# Substitutions in a minibinder against a DUF503 domain-containing protein

The binder covered a β-sheet face of a DUF503 domain-containing protein from a Candidatus Rokubacteria bacterium. Alanine, valine and leucine made up much of this surface, with loops and charged side chains around it.

Target sequence: MRCSPGSSAASASTASAGSSPETSSRSTRARKWRALSRASTPEGAVSAARVALGLIELHLPDVGSLKGKRHVLKGLKEKVRARFQVAVAEVDHQDVWQRATLAVAYVSADARHANTVVSKAMDFIEDNVEGQVLETFVEIL

Starting sequence of the 65-residue helical binder: MFLEVFRRLMEHINGWSSRQAAIEFFDGASAMLRDFARREGESREFEEAHAEYSAVFREWLRRNQ

Here is the predicted structure of the unmutated complex.
Amino acid sequence: MRCSPGSSAASASTASAGSSPETSSRSTRARKWRALSRASTPEGAVSAARVALGLIELHLPDVGSLKGKRHVLKGLKEKVRARFQVAVAEVDHQDVWQRATLAVAYVSADARHANTVVSKAMDFIEDNVEGQVLETFVEIL
Amino acid sequence: MFLEVFRRLMEHINGWSSRQAAIEFFDGASAMLRDFARREGESREFEEAHAEYSAVFREWLRRNQ
Repeated sequence: MRCSPGSSAASASTASAGSSPETSSRSTRARKWRALSRASTPEGAVSAARVALGLIELHLPDVGSLKGKRHVLKGLKEKVRARFQVAVAEVDHQDVWQRATLAVAYVSADARHANTVVSKAMDFIEDNVEGQVLETFVEIL
Repeated sequence: MFLEVFRRLMEHINGWSSRQAAIEFFDGASAMLRDFARREGESREFEEAHAEYSAVFREWLRRNQ
């Protein structure tokens, strides 16, 4: 919880500059996600549909080829879709056989319910992937 | 209502580098929203928003070949 509302611009700058040599183009995605995370709306306006979006990054140490990665993730995505009725796609690290980022989405009239379904889908991924979860992020759209 | 959801969905897709992932995700989200709209009696509102954002998505696909 940052202090005064008028000086939030100063605290938003992570000005420890020069720490990362490869911060050009593609790797700014994490910073963009954090900037867009202000999306929660208290109940003050009528809203019909709410979407929860989850991002889960995986390390896959036993994958030895891009074909092998594609096969493993296809099976996992199919199980997740069938069990949770969510949209699922692999959205990053297509060229790296031991990493993957999956996006998961669910629609509900209730934002809490949508968040719960996406969170459970991501827990299922963690329990059923031969690898490790590196990072997760959930946002209500 | 559906317009705002699609607008924010496109904001996320716009940052993605995989055309195939974007197609799968846009189609999947649209199917879920269509089913939701049918159950809530809002199919006309959904189809109007979906038609508008299908055009936006096709333009995005064209730019991200």

All structures and outcomes were computed rather than measured, with each substitution judged from a model of the complex. Each candidate was made from the working design, the best sequence up to that point, and compared with it. Substituted residues always belong to the binder.

## p.Ala21Asn

Ala21, in the binder's second helix, rested against target Val91. With asparagine there, predicted binding was unchanged, and alanine stayed. Asn21 hydrogen-bonded to the backbone of target Glu90 but left Val91, apparently an even exchange.

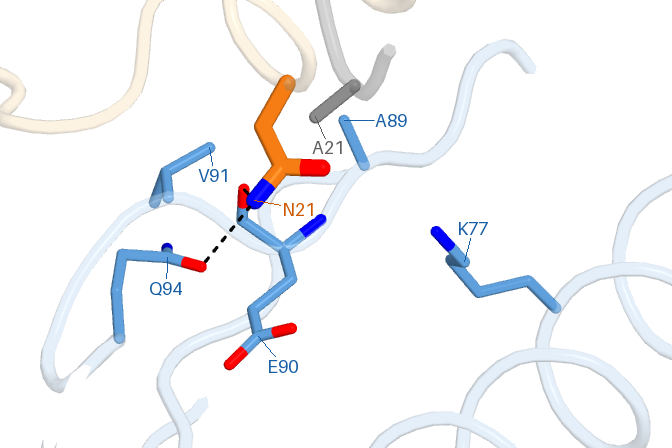
Position 21 in p.Ala21Asn near target Glu90 and Val91, with the old side chain gray, the new one orange and target residues blue. In every panel, a dashed line is a polar contact in that particular model; some don't hold up in repeat predictions, and the text doesn't count them.

## p.Arg8Tyr/p.Phe36Trp

Arg8, in the first helix, formed a salt bridge with target Glu139 and touched Ala39 and Leu141. Phe36, in the second, covered target Ala48, Ala49 and Val107 through Ala109. Predicted binding was reduced. The binder shifted, leaving Tyr8 on target Leu141 and Trp36 on target Ala49 and Val107. Either new ring may have fitted poorly.

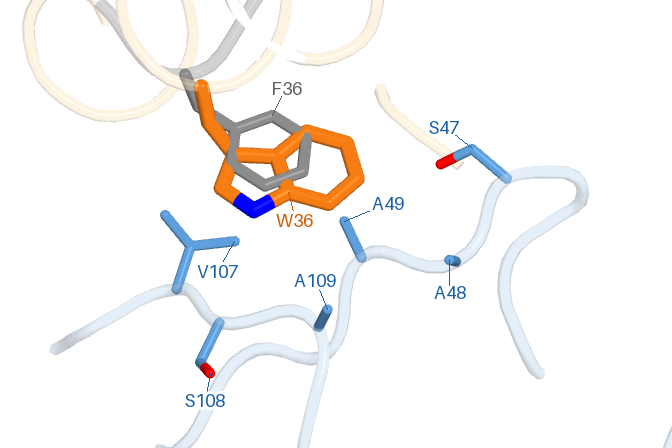
The p.Phe36Trp substitution beside target Ala48, Ala49 and Val107.

## p.Phe25Tyr

Phe25 reached from the second helix to target Leu53, Ala87, Ala89 and Ala103 through Ala105. The tyrosine candidate was expected to be a weaker binder. It could not be placed reliably, although burying a hydroxyl against nonpolar side chains would plausibly be costly.

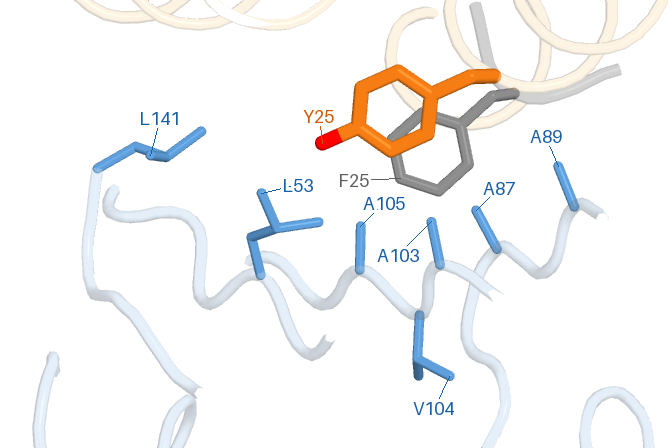
The p.Phe25Tyr substitution among target Leu53, Ala87, Ala89 and Ala103.

## p.Glu11Asp/p.Ala21Val

Glu11, in the first helix, grazed target Leu36, while Ala21 met target Val91. Predicted binding was unchanged, and neither substitution was kept. The shorter Asp11 had no steady partner, and Val21 added target Glu90 and Gln94. Losses elsewhere, including binder Trp16 against target Ala103, may have offset this packing.

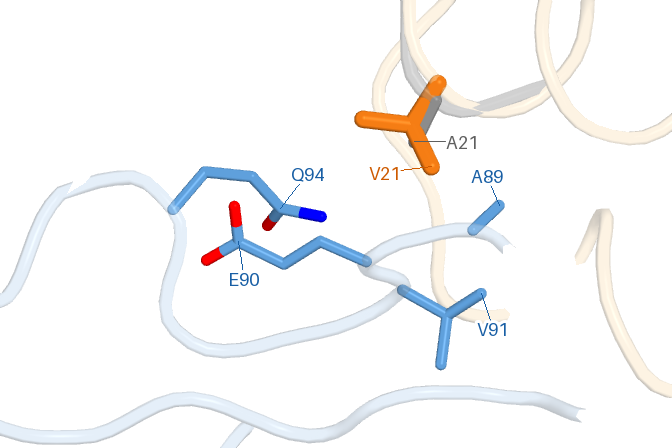
The p.Ala21Val substitution near target Glu90, Val91 and Gln94, with the old binder laid onto the new pose.

## p.Phe25Gln

Glutamine replaced the Phe25 ring that lay across the target's alanine-rich patch. Predicted binding was reduced. Gln25 touched only target Ala103, suggesting that a polar amide covered this nonpolar patch poorly.

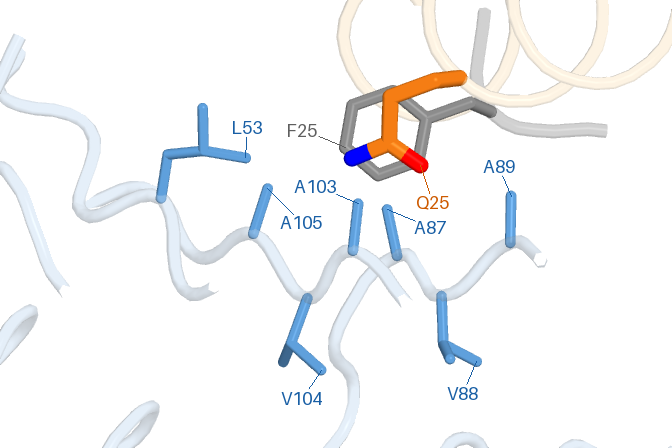
The p.Phe25Gln substitution over target Ala87, Ala89 and Ala103.

## p.Phe25Ile

The same ring, spanning target Leu53 and the nearby alanines, was exchanged for isoleucine. Predicted binding was greatly improved, and this became the working design.

Ile25 lay against target Ala87, Val88, Ala89 and Ala103. In the binder's loop, Ser17 gained a backbone-to-backbone hydrogen bond with target Val91 and a hydrogen bond to Asp92, while binder Ser18 also met Val91. A smaller side chain that remained nonpolar probably let the loop settle against the strand.

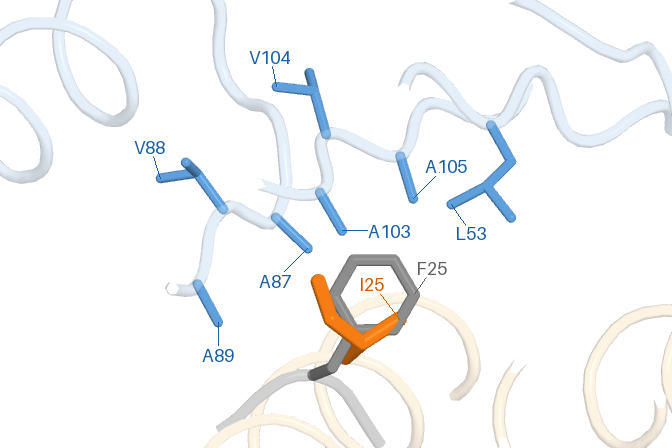
The p.Phe25Ile substitution over target Ala87, Val88, Ala89 and Ala103.

## p.Val5Ile

Val5, in the first helix, touched target Val51. The isoleucine candidate was expected to be a stronger binder and was carried forward. Ile5 reached target Ala49 as well as Val51, so its extra carbon probably extended the hydrophobic contact.

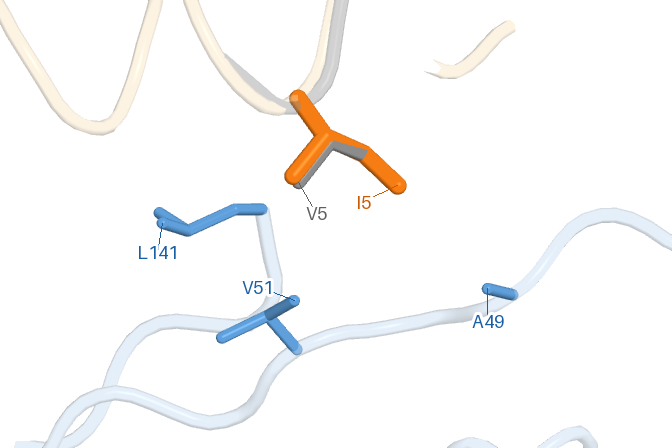
The p.Val5Ile substitution beside target Ala49 and Val51.

## p.Met32Leu

Met32, in the second helix, stretched across target Ala87, Tyr106 and Val107. Leucine greatly reduced predicted binding. It retained only Val107, and binder Ser17 lost its backbone bond to target Val91. Although similarly hydrophobic, branched leucine apparently lacked methionine's reach and flexibility.

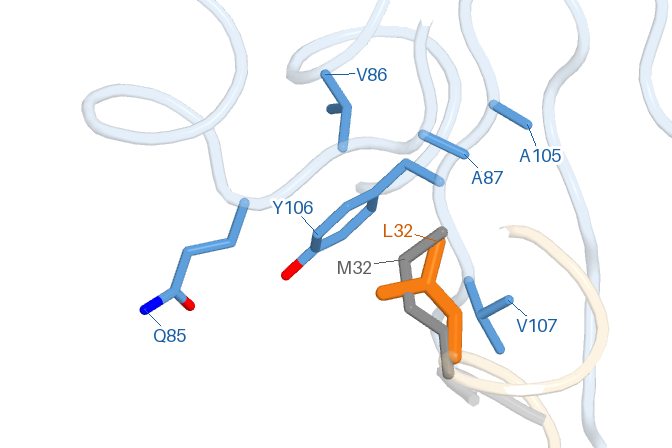
The p.Met32Leu substitution near target Ala87, Tyr106 and Val107.

## p.Glu24Tyr

Glu24, also in the second helix, lay against target Ala89. With tyrosine, the candidate was expected to be a weaker binder. Yet Tyr24 hydrogen-bonded to target Arg81 and packed along Ala87 through Ala89, so the contacts did not explain the result.

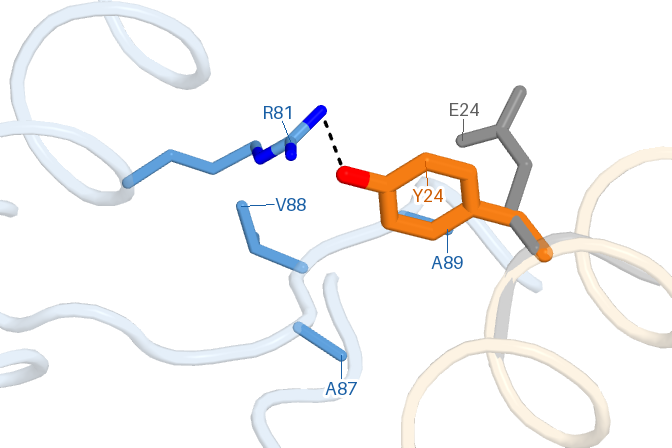
The p.Glu24Tyr substitution beside target Arg81 and Ala87 through Ala89.

## p.Ala21Gly/p.Glu42Leu

Ala21 contacted target Val91, and Glu42, in the third helix, brushed target Val46 and Ser47. Predicted binding was improved, and both substitutions entered the working design.

Neither new residue made more than glancing contact. However, binder Ser18 gained a hydrogen bond to the backbone of target Glu90, and binder Trp16 and Met1 reached target Leu55 and Ala49, respectively. Glycine may have allowed a closer approach, but its effect was not separated from that of Leu42.

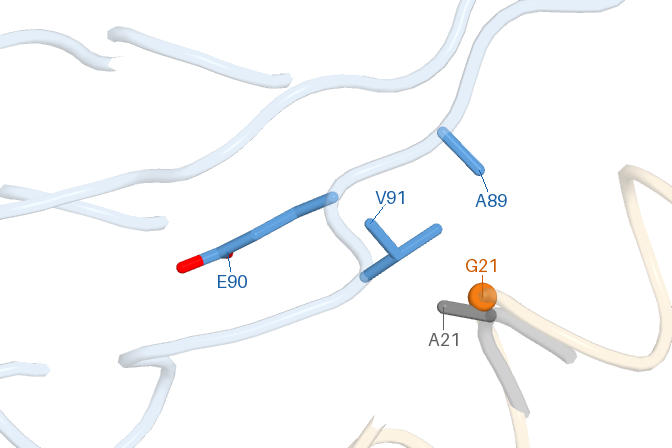
The p.Ala21Gly substitution facing target Ala89, Glu90 and Val91.

## p.Met1Leu/p.Arg8Tyr

The terminal Met1 covered target Ala48 and Ala49, while Arg8 engaged target Glu139, Leu141 and the Ile140 backbone. This pair reduced predicted binding. Leu1 made no lasting contact, and Tyr8 kept only target Leu141. Lost terminal packing, an awkward ring or both could have been responsible.

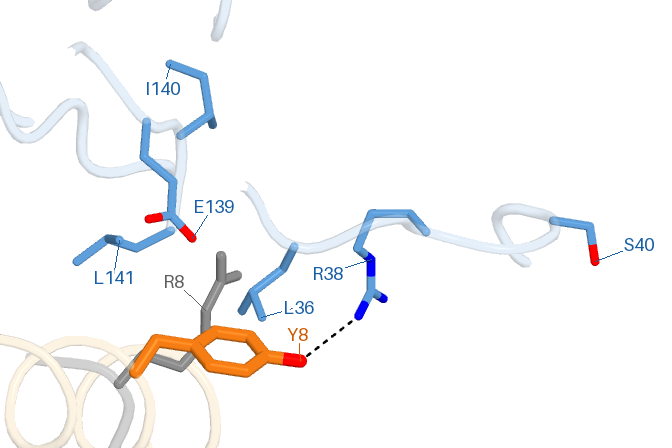
The p.Arg8Tyr substitution near target Glu139, Ile140 and Leu141.

## p.Leu9Phe/p.Ile25Lys

Leu9, in the first helix, touched target Leu141, and Ile25 occupied the alanine-rich patch. The candidate was expected to be a much weaker binder, and its placement was uncertain. Burying lysine's charge was a likely cause, though the larger Phe9 may have contributed.

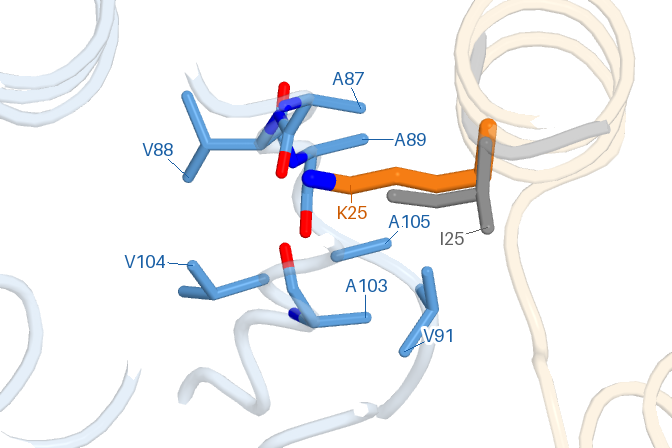
The p.Ile25Lys substitution near target Ala87, Ala89 and Ala103, with the variant laid onto the earlier design's pose.

## p.Arg8Val

Valine replaced Arg8, the partner of target Glu139, Ile140 and Leu141. Predicted binding was unchanged, and arginine stayed. Val8 lost the polar bonds but still touched target Leu141, as binder Ile5 now did. The salt bridge seemed to add little, as is common where water competes for charges.

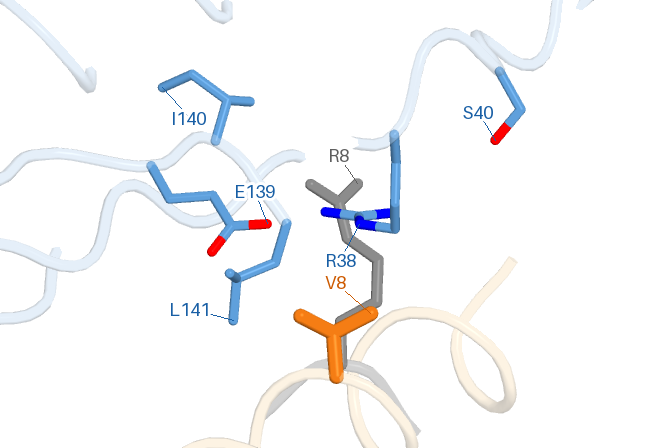
The p.Arg8Val substitution beside target Glu139 and Leu141.

## p.Phe36Leu

Phe36 sat against target Ala48, Ala49, Val107 and Ala109. Leucine left predicted binding about the same and was not adopted. It traded target Ala48 for Ser108 and kept the rest, suggesting that this site did not require an aromatic ring.

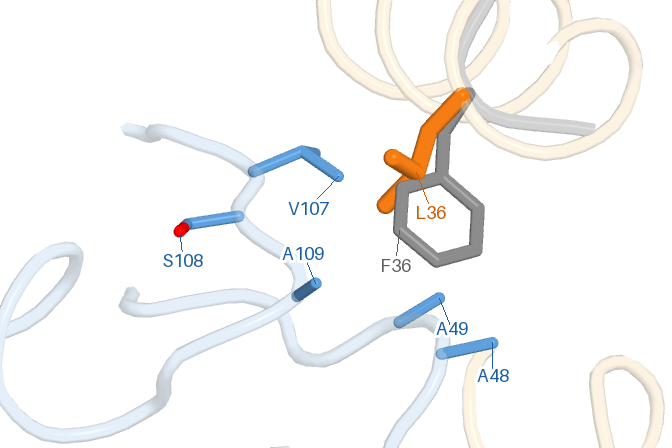
The p.Phe36Leu substitution among target Ala49, Val107, Ser108 and Ala109.

## p.Arg8Ala

Arg8, with its bonds to target Glu139 and Ile140, was shortened to alanine. Predicted binding was unchanged, as was the working design. Ala8 touched only target Leu141, further evidence that the polar bonds were dispensable.

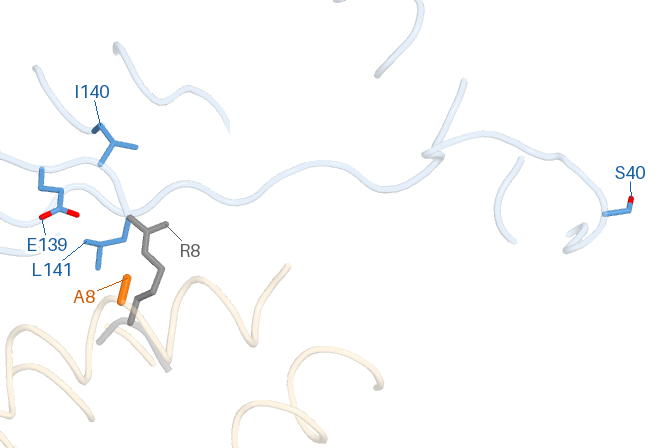
The p.Arg8Ala substitution near target Glu139, Ile140 and Leu141.

## p.Ile25Val

Ile25 covered target Ala87 through Ala89 and Ala103. The valine candidate was expected to bind about as well, and isoleucine was retained. Val25 only skimmed the sheet, while binder Met32 gained target Ala105. Compact, nonpolar character seemed to matter more here than extensive contact.

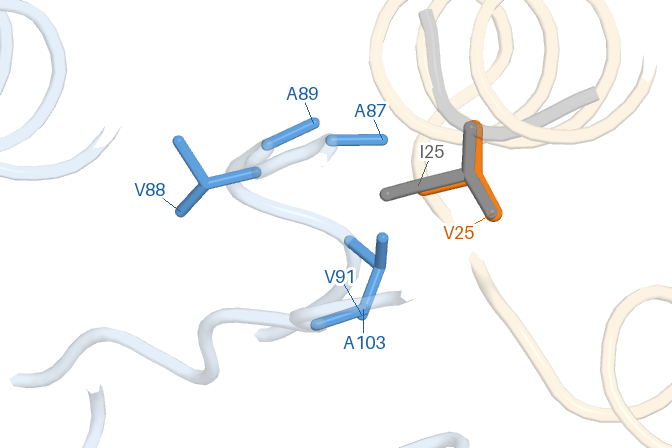
The p.Ile25Val substitution over target Ala89, Val91 and Ala103.

## p.Glu11Asp/p.Gly21Lys

Glu11 lightly touched target Leu36, and Gly21 skimmed target Ala89 through Val91. Predicted binding was greatly reduced. Asp11 had no stable contact, while Lys21 met target Glu90 and approached the like charge of target Lys77. Binder Ser18 lost its bond to the Glu90 backbone. Because Asp11 had been tolerated alongside Val21, repulsion and crowding by lysine were the likelier causes.

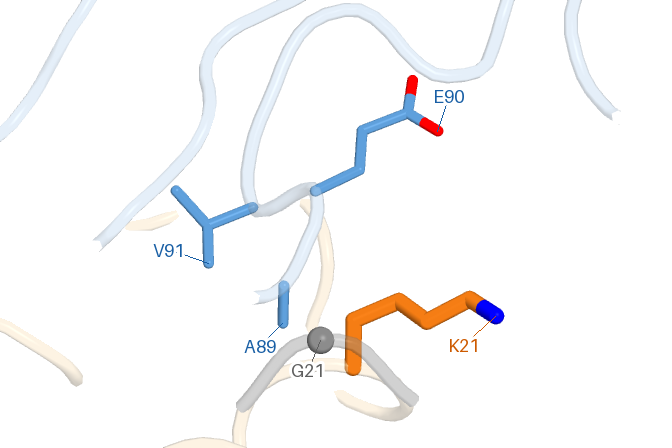
The p.Gly21Lys substitution facing target Ala89, Glu90 and Val91.

## p.Glu11Arg/p.Ile23Arg

Glu11 just reached target Leu36, whereas Ile23, in the second helix, had no regular target partner. Arginines at both sites left predicted binding unchanged and were not kept. Arg11 hydrogen-bonded to target Ser40 and Arg23 remained unengaged, consistent with both positions being peripheral.

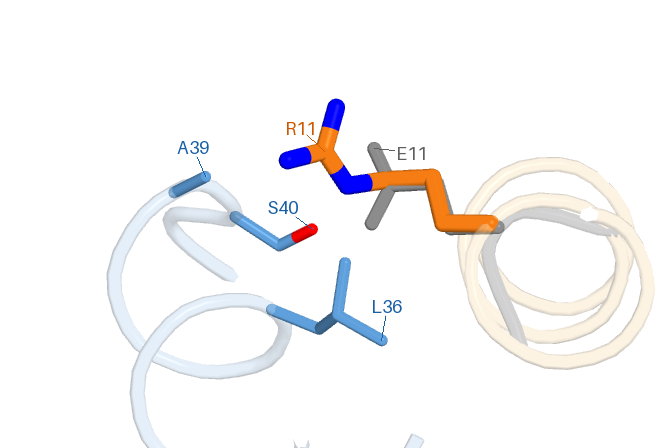
The p.Glu11Arg substitution near target Leu36, Ala39 and Ser40.

## p.Trp16Phe

Trp16, in the binder's loop, rested on target Leu55, Val91 and Ala103. With phenylalanine, predicted binding was unchanged, so tryptophan stayed. The smaller ring kept Leu55 and Val91, which apparently sufficed.

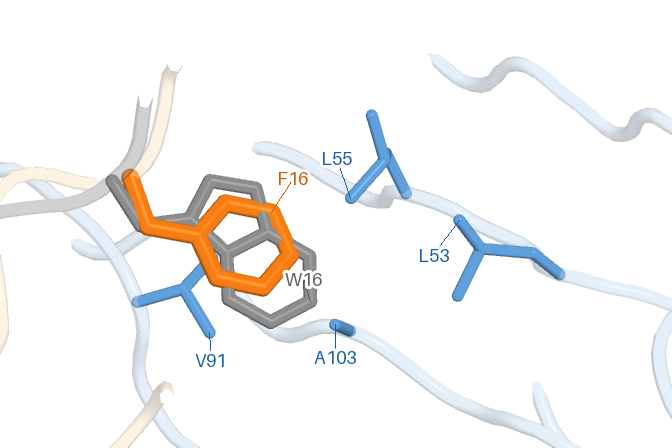
The p.Trp16Phe substitution among target Leu55, Val91 and Ala103.

## The resulting design: p.Val5Ile/p.Ala21Gly/p.Phe25Ile/p.Glu42Leu

The best design of the series had a confidently modelled interface and was expected to be a much stronger binder than the start.

Final sequence: MFLEIFRRLMEHINGWSSRQGAIEIFDGASAMLRDFARREGLSREFEEAHAEYSAVFREWLRRNQ

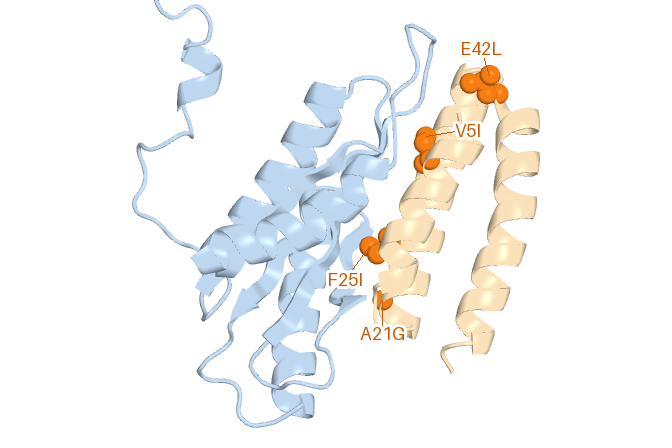
The final complex, with the target pale blue, the binder pale orange and side chains that differ from the start as orange spheres.

## What this target wants from a binder

The predictions favored nonpolar side chains sized to the sheet: compact isoleucine or valine at binder position 25, long and flexible methionine at 32, and isoleucine at 5. Phenylalanine or leucine served at 36, and tryptophan or phenylalanine at 16. They also favored designs in which binder Ser17 and Ser18 hydrogen-bonded along target Glu90 through Asp92, and glycine at binder position 21, tested only together with Leu42. Position 8 did not need its salt bridge, and added side-chain hydrogen bonds at 11, 21 or 24 brought no predicted gain.

The predictions disfavored aromatic or polar residues at binder position 25, leucine at 32 and tyrosine at 24. Lysine at 21 or 25 also appeared unfavorable, as did binder Tyr8, Trp36, Leu1 and Phe9, but these were seen only in pairs and their individual costs remained uncertain.